# Substitutions in a minibinder against an Exiguobacterium DUF86 protein

The target is a DUF86 domain-containing protein from Exiguobacterium.

Target sequence: MNEILLQKQATIKRCIIRMNEVYNNDSKNLSDLTRQDSIILNLQRICQASIDMAMYVVSTRKLGLPKASQDGLKLLEKAHFINSSISTSLMNMMGFCTIAIHDYPSLDLNILQAILEKHIDDFLTFAQIVIQLED

Starting binder sequence: HKTLASLVLAFSLLADDGEFDKARRALQTIKDHIAEKQIKGIFASRVLKAIGQAKGLDPASIKALGKVLRNILLDYIERKKNGEKDNADN

Predicted complex (target, then binder):
Amino acid sequence: MNEILLQKQATIKRCIIRMNEVYNNDSKNLSDLTRQDSIILNLQRICQASIDMAMYVVSTRKLGLPKASQDGLKLLEKAHFINSSISTSLMNMMGFCTIAIHDYPSLDLNILQAILEKHIDDFLTFAQIVIQLED
Amino acid sequence: HKTLASLVLAFSLLADDGEFDKARRALQTIKDHIAEKQIKGIFASRVLKAIGQAKGLDPASIKALGKVLRNILLDYIERKKNGEKDNADN
């Protein structure tokens, strides 16, 4: 059992729990700036943990030389360790994280709602795939 | 006031989720935004080129366009994180 990857998985799980608590299945909560900040911060942590896990596998399995943060996901997909659905979902979430950091006033609350309701669990699926690969 | 990057992301998510009517409206919003703001630069040019090369607005074509625009978006975002400038940031 890889302790580094297990720590990253635990971070993803903890951040998802916190995001769900703050959202509380009420889209009106997304209009509250304090709740927005908490949700975005936890999503950033999830995105970073997922990048770290992908890059760990790329390195240990010598899958290539990534030029950018999201290249780890592309290399895992190219090697067939993750499918295009997971790769697509995570790359969209990473794009959202970067937009949220750099363009916060333009944050689309409908996208954030869709992430929370439809896509956040894809990070758990991804983390489990990586854990099983390196078990 | 949304940026072009955020509008492209919205389209890609809607296309991936199978929300094709919403994706079509988001695509029109992208085109209108570029025209209204007179956005120029490599990112906007690549977005418009990809839209113009789309074979149609059927579900398969919208999903294919979503993948193309997402790749364009991710490349733009990574260049921006590395300090590269592009006038299409509006």

All structures and binding outcomes described here are computed rather than measured.

## Trial 1: H1N

The substitution H1N, in the binder's N-terminal loop, leaves predicted affinity about the same. H1 only grazes target P105 and S106, and the asparagine cannot be placed reliably. With so slight a contact, there is probably little to lose. The starting design remains the parent sequence, the one on which further substitutions are made.

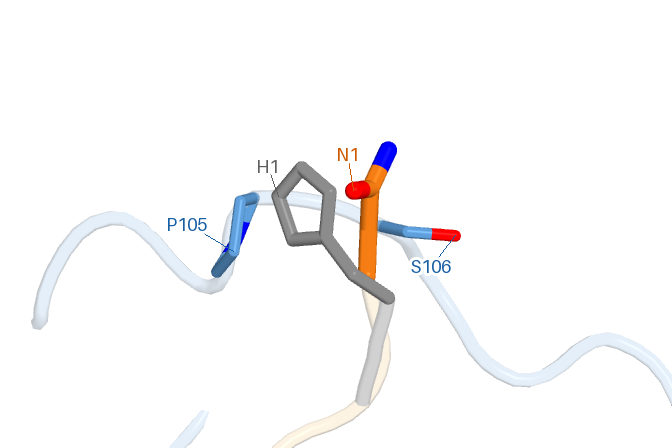
H1N near target P105 and S106, with the old side chain in gray, the new one in orange and target residues in blue. Here and below, any dashes link polar atoms that lie close in one sampled model; only those that persist from model to model count as bonds in the text.

## Trial 2: S12H

With S12H in helix 1, the binder is predicted to bind worse. S12 forms a hydrogen bond with target N92, whereas the histidine's placement is uncertain. A ring may be too bulky where a small hydroxyl fits. The parent sequence keeps S12.

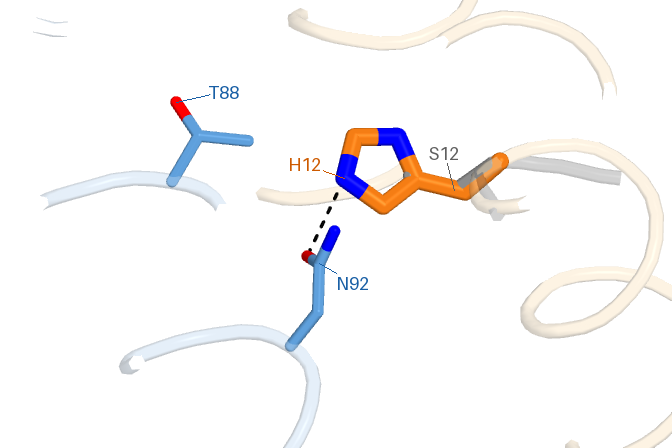
S12H with target T88 and N92.

## Trial 3: R70Y

R70Y, in helix 4, weakens the modelled interaction. Binder R70 hydrogen-bonds to target T88 and lies against both T88 and M91. Arginine can do both jobs because its flexible stem ends in a polar group. The stiffer tyrosine, which has no dependable position in the model, may be unable to follow the same path. R70 stays.

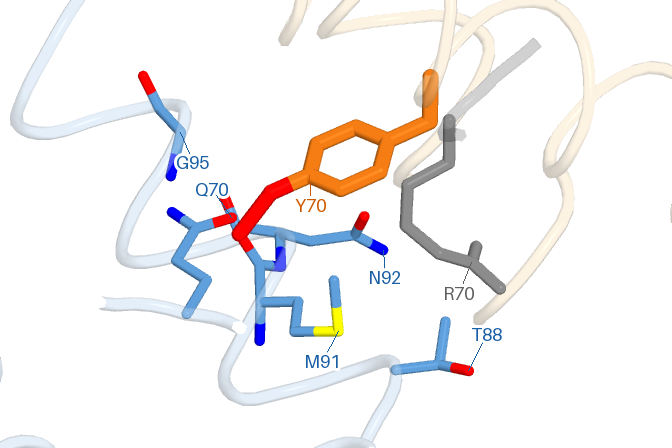
R70Y with target Q70, T88, M91, N92 and G95.

## Trial 4: S6N

S6N, in helix 1, is predicted to be tolerated, without a gain. The serine makes only glancing contact with target I99, S106 and I111, and where the asparagine would sit is unclear. Neither small polar residue appears to contribute much, and the parent sequence is unchanged.

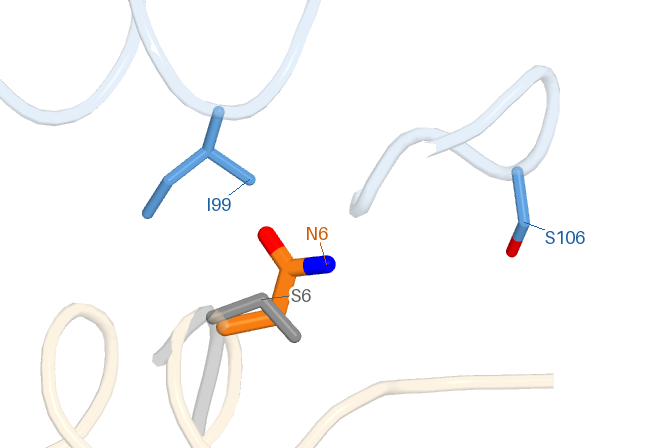
S6N with target I99 and S106.

## Trial 5: L13Y

L13Y, also in helix 1, comes out level in the prediction. The leucine rests against target N92, I111 and H119. Tyrosine keeps these contacts, reaches target I115 and hydrogen-bonds to the backbone of M93.

Elsewhere, however, binder A10 leaves target I111, binder S12 loses its hydrogen bond to N92, and binder E19 loses its salt bridge with target K118. The gains and losses may cancel, which is a reason to look beyond the substituted residue. The tyrosine is not carried forward.

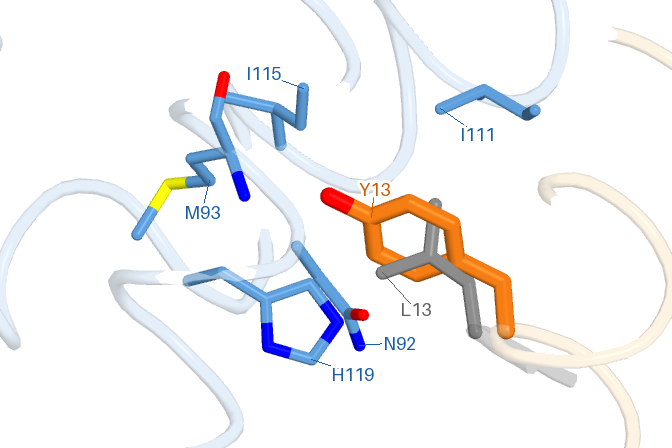
L13Y with target N92, M93, I111, I115 and H119.

## Trial 6: R70K

Predicted affinity falls with R70K in helix 4. Lysine preserves the positive charge, but the model cannot settle it in place of the arginine against target T88 and M91. Taken with R70Y, this suggests that neither charge nor bulk is enough, and that arginine's reach and broad hydrogen-bonding tip matter. The parent sequence retains R70.

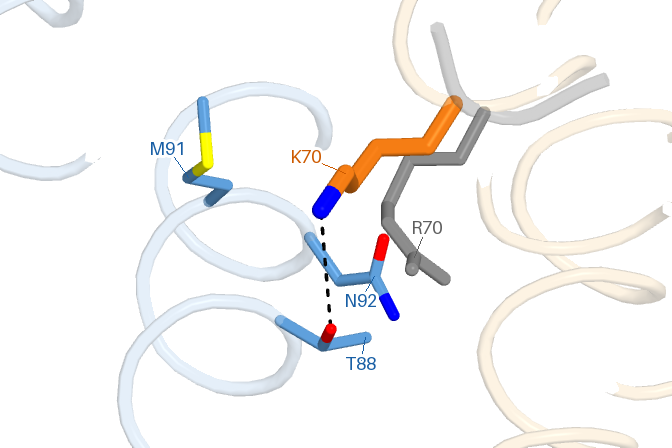
R70K with target T88, M91 and N92.

## Trial 7: F20Y

F20Y, in helix 2, makes no appreciable difference to predicted binding. Neither ring has a consistent contact with the target, so the added hydroxyl has no evident partner there. Binder L74 gains contact with target Q70, while the salt bridge from binder E19 to target K118 disappears. F20 is kept.

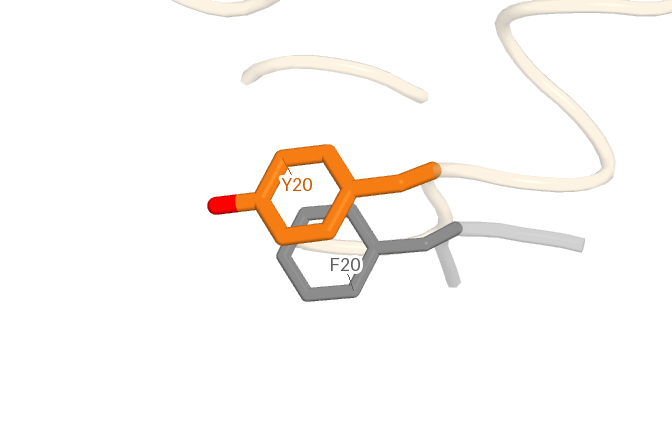
F20Y, with no target residue close enough to be drawn.

## Trial 8: I77L

With I77L in helix 4, predicted affinity rises sharply. Both side chains sit against target G95, T98 and I99, so the contacts at this position do not explain the size of the effect. Elsewhere, binder T3 gains a hydrogen bond to target D103, and binder L74 meets target Q70.

Shape is a plausible cause. Leucine branches one carbon farther from the backbone than isoleucine and is generally more comfortable in a helix. It may fit better over the space that target G95, lacking a side chain, leaves open. The I77L variant becomes the parent sequence.

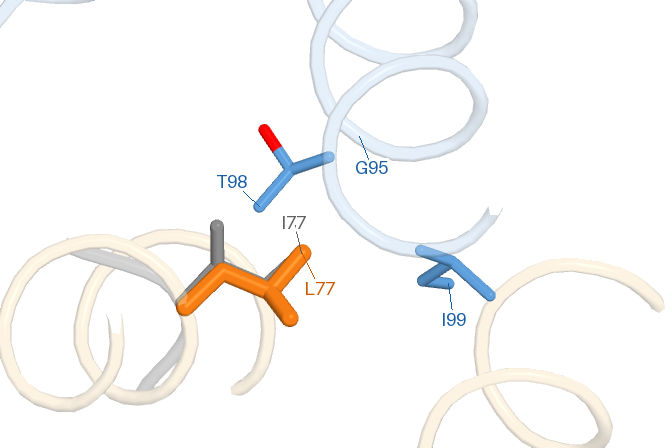
I77L with target G95, T98 and I99.

## Trial 9: L9Y

L9Y, in helix 1, is predicted to be severely damaging. The leucine nestles among target N92, F96, I99 and I111, a largely hydrophobic patch, while no reliable placement emerges for tyrosine. The site probably lacks room for a longer, rigid side chain with a polar tip. L9 stays.

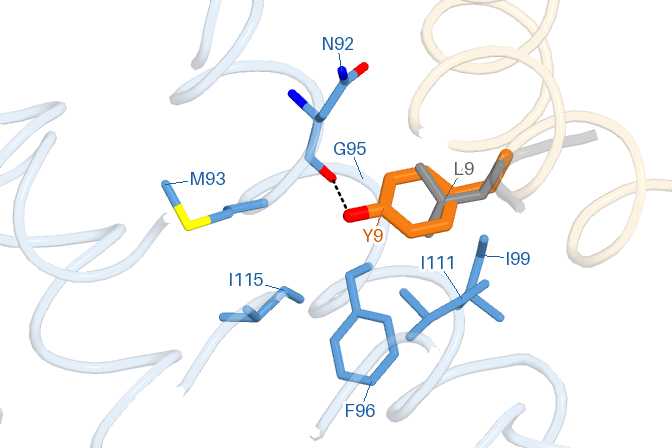
L9Y with target N92, M93, G95, F96, I99, I111 and I115.

## Trial 10: L13K

The helix 1 substitution L13K comes out far behind in the prediction. In the parent sequence, L13 lies against target N92 and I111. Lysine merely brushes target N92, A114 and H119. Binder A10 also loses contact with I111, and binder R70 with N92. The likely cost is giving up hydrophobic packing while bringing a charge into a partly nonpolar site. The substitution is dropped.

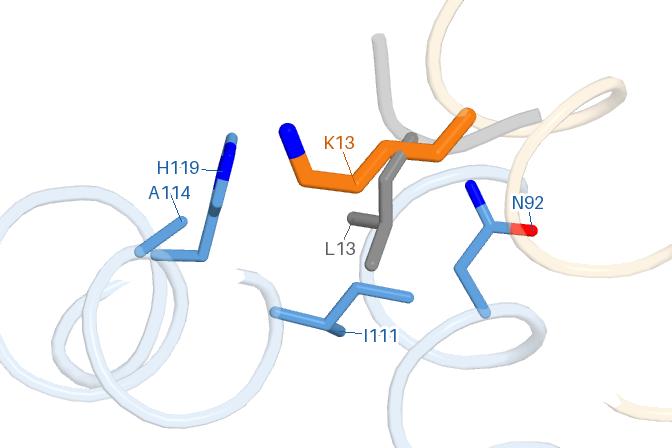
L13K with target N92, I111, A114 and H119.

## Trial 11: D75L

The modelled interaction is about as strong after D75L, in helix 4, as before. Aspartate and leucine alike only skim target Q70, and the hydrogen bond from binder T3 to target D103 is lost. A hydrophobic side chain seems to offer little when it has so little target surface to cover. The parent sequence keeps D75.

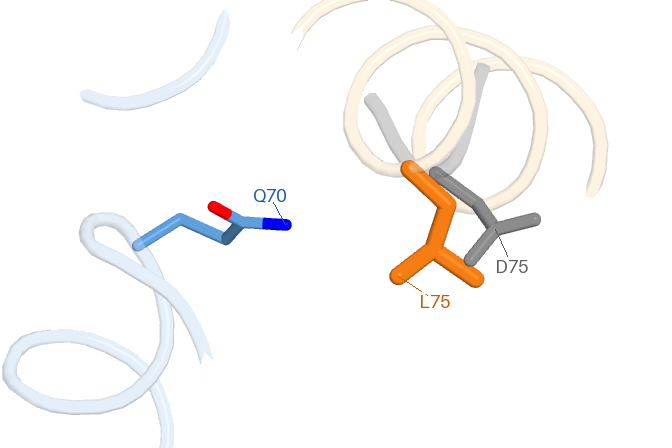
D75L with target Q70.

## Trial 12: D16H

With D16H in helix 1, the binder is predicted to bind better. The aspartate touches target T88 and hydrogen-bonds to N92. Histidine gives up that bond and lies along target S85, T88 and S89. Meanwhile, binder K67 gains a hydrogen bond to target S84, and binder R70 loses contact with N92.

A flat, polar ring may cover this stretch of small hydroxyl-bearing residues better than a short carboxylate does. D16H joins I77L in the parent sequence.

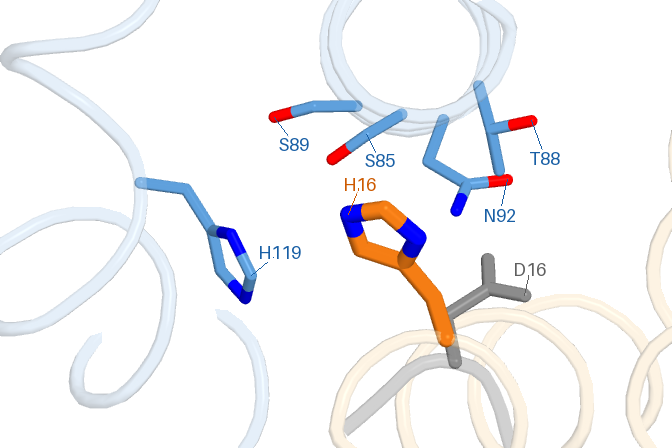
D16H with target S85, T88, S89, N92 and H119.

## Trial 13: L13P

L13P, in helix 1, lowers predicted affinity. Proline keeps the leucine's contact with target N92 but not with I111. Its neighbours change too: binder A5 loses target I99, binder L9 trades target N92 for G95, and binder H16 loses target S89. Proline cannot donate the backbone hydrogen bond a helix relies on, so these changes may reflect a distorted helix. It is not carried forward.

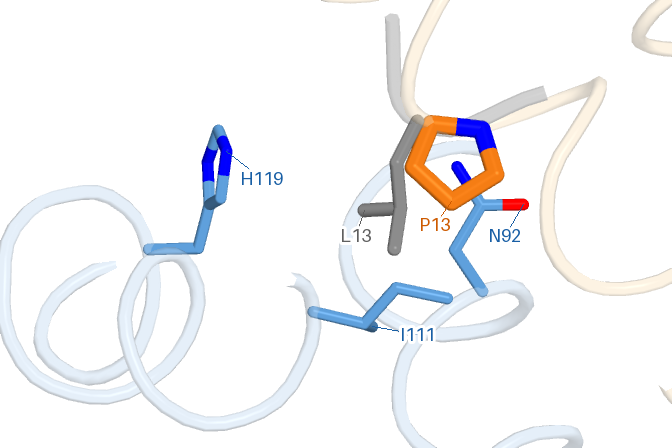
L13P with target N92, I111 and H119.

## Trial 14: T3Y

T3Y, in the N-terminal loop, comes out behind in the prediction. In the current parent sequence, T3 only lightly touches target D103, and tyrosine finds no lasting partner on the target. So small a change in contacts does not account for the result. T3 stays.

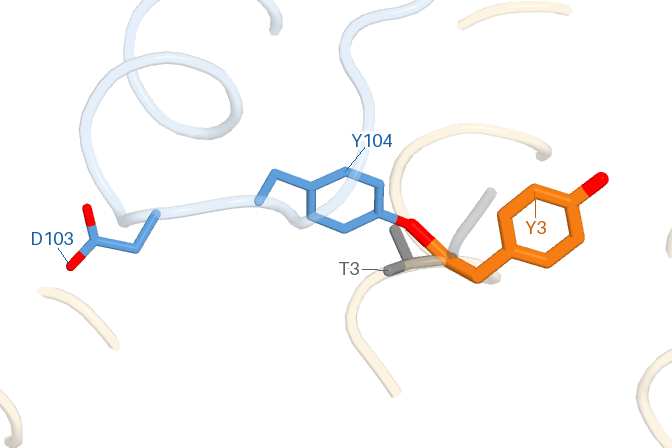
T3Y with target D103 and Y104.

## Trial 15: L13F

The modelled interaction gets stronger with L13F in helix 1. Phenylalanine retains the leucine's contacts with target N92 and I111 and extends to M93, I115 and H119. Binder L9 gains target G95, the hydrogen bond between binder S12 and N92 now involves backbone, and binder R70 no longer rests against target T88.

The ring appears to fill a mostly hydrophobic site more completely. Tyrosine reaches similar residues with no predicted gain, perhaps because accommodating its hydroxyl disturbs nearby contacts, although that trial uses a different parent sequence. L13F is carried forward.

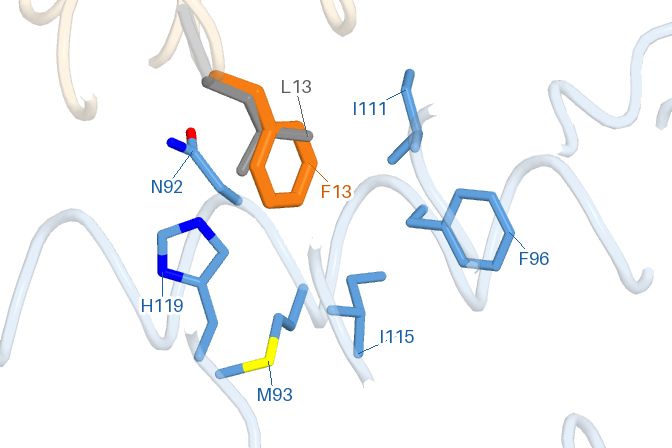
L13F with target N92, M93, F96, I111, I115 and H119.

## Trial 16: E19D

E19D, in the loop after helix 1, is predicted to be neutral. E19 now makes only marginal contact with target K118, and the shorter aspartate has no persistent target contact. This charge pair seems to add little, and the parent sequence keeps E19.

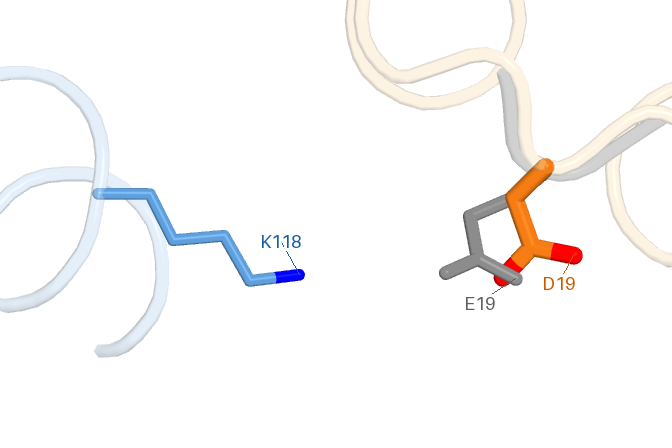
E19D with target K118.

## The design with L13F, D16H and I77L

The best design overall carries L13F, D16H and I77L. It is predicted to bind far better than the starting design, and its interface is modelled with confidence.

Final binder sequence: HKTLASLVLAFSFLAHDGEFDKARRALQTIKDHIAEKQIKGIFASRVLKAIGQAKGLDPASIKALGKVLRNILLDYLERKKNGEKDNADN

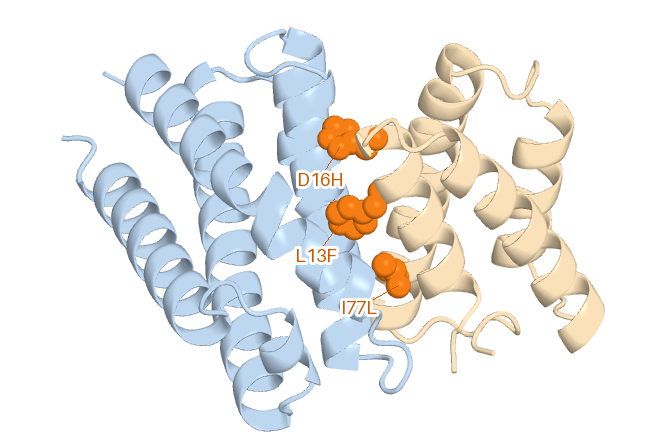
The whole final complex, with the target in pale blue, the binder in pale orange and the side chains changed by L13F, D16H and I77L as orange spheres.

## What this target wants from a binder

The predictions favor a closely fitted hydrophobic centre, supplied by binder helices 1 and 4. Among the residues compared, they prefer leucine at position 9 against target F96, I99 and I111, and phenylalanine at position 13 against target M93, I111, I115 and H119. At position 77, over target G95, T98 and I99, they strongly prefer leucine to isoleucine.

Around that centre, they favor polar side chains of particular shapes: a small serine at position 12 beside target N92, histidine at position 16 along target S85 and T88, and arginine at position 70 reaching target T88 and M91.

The predictions argue against tyrosine at binder positions 3, 9 and 70, histidine at 12, lysine at 13 or 70, and proline at 13. The substitutions tried at positions 1, 6, 19, 20 and 75, on the fringe of the interface or away from it, leave predicted affinity essentially unchanged.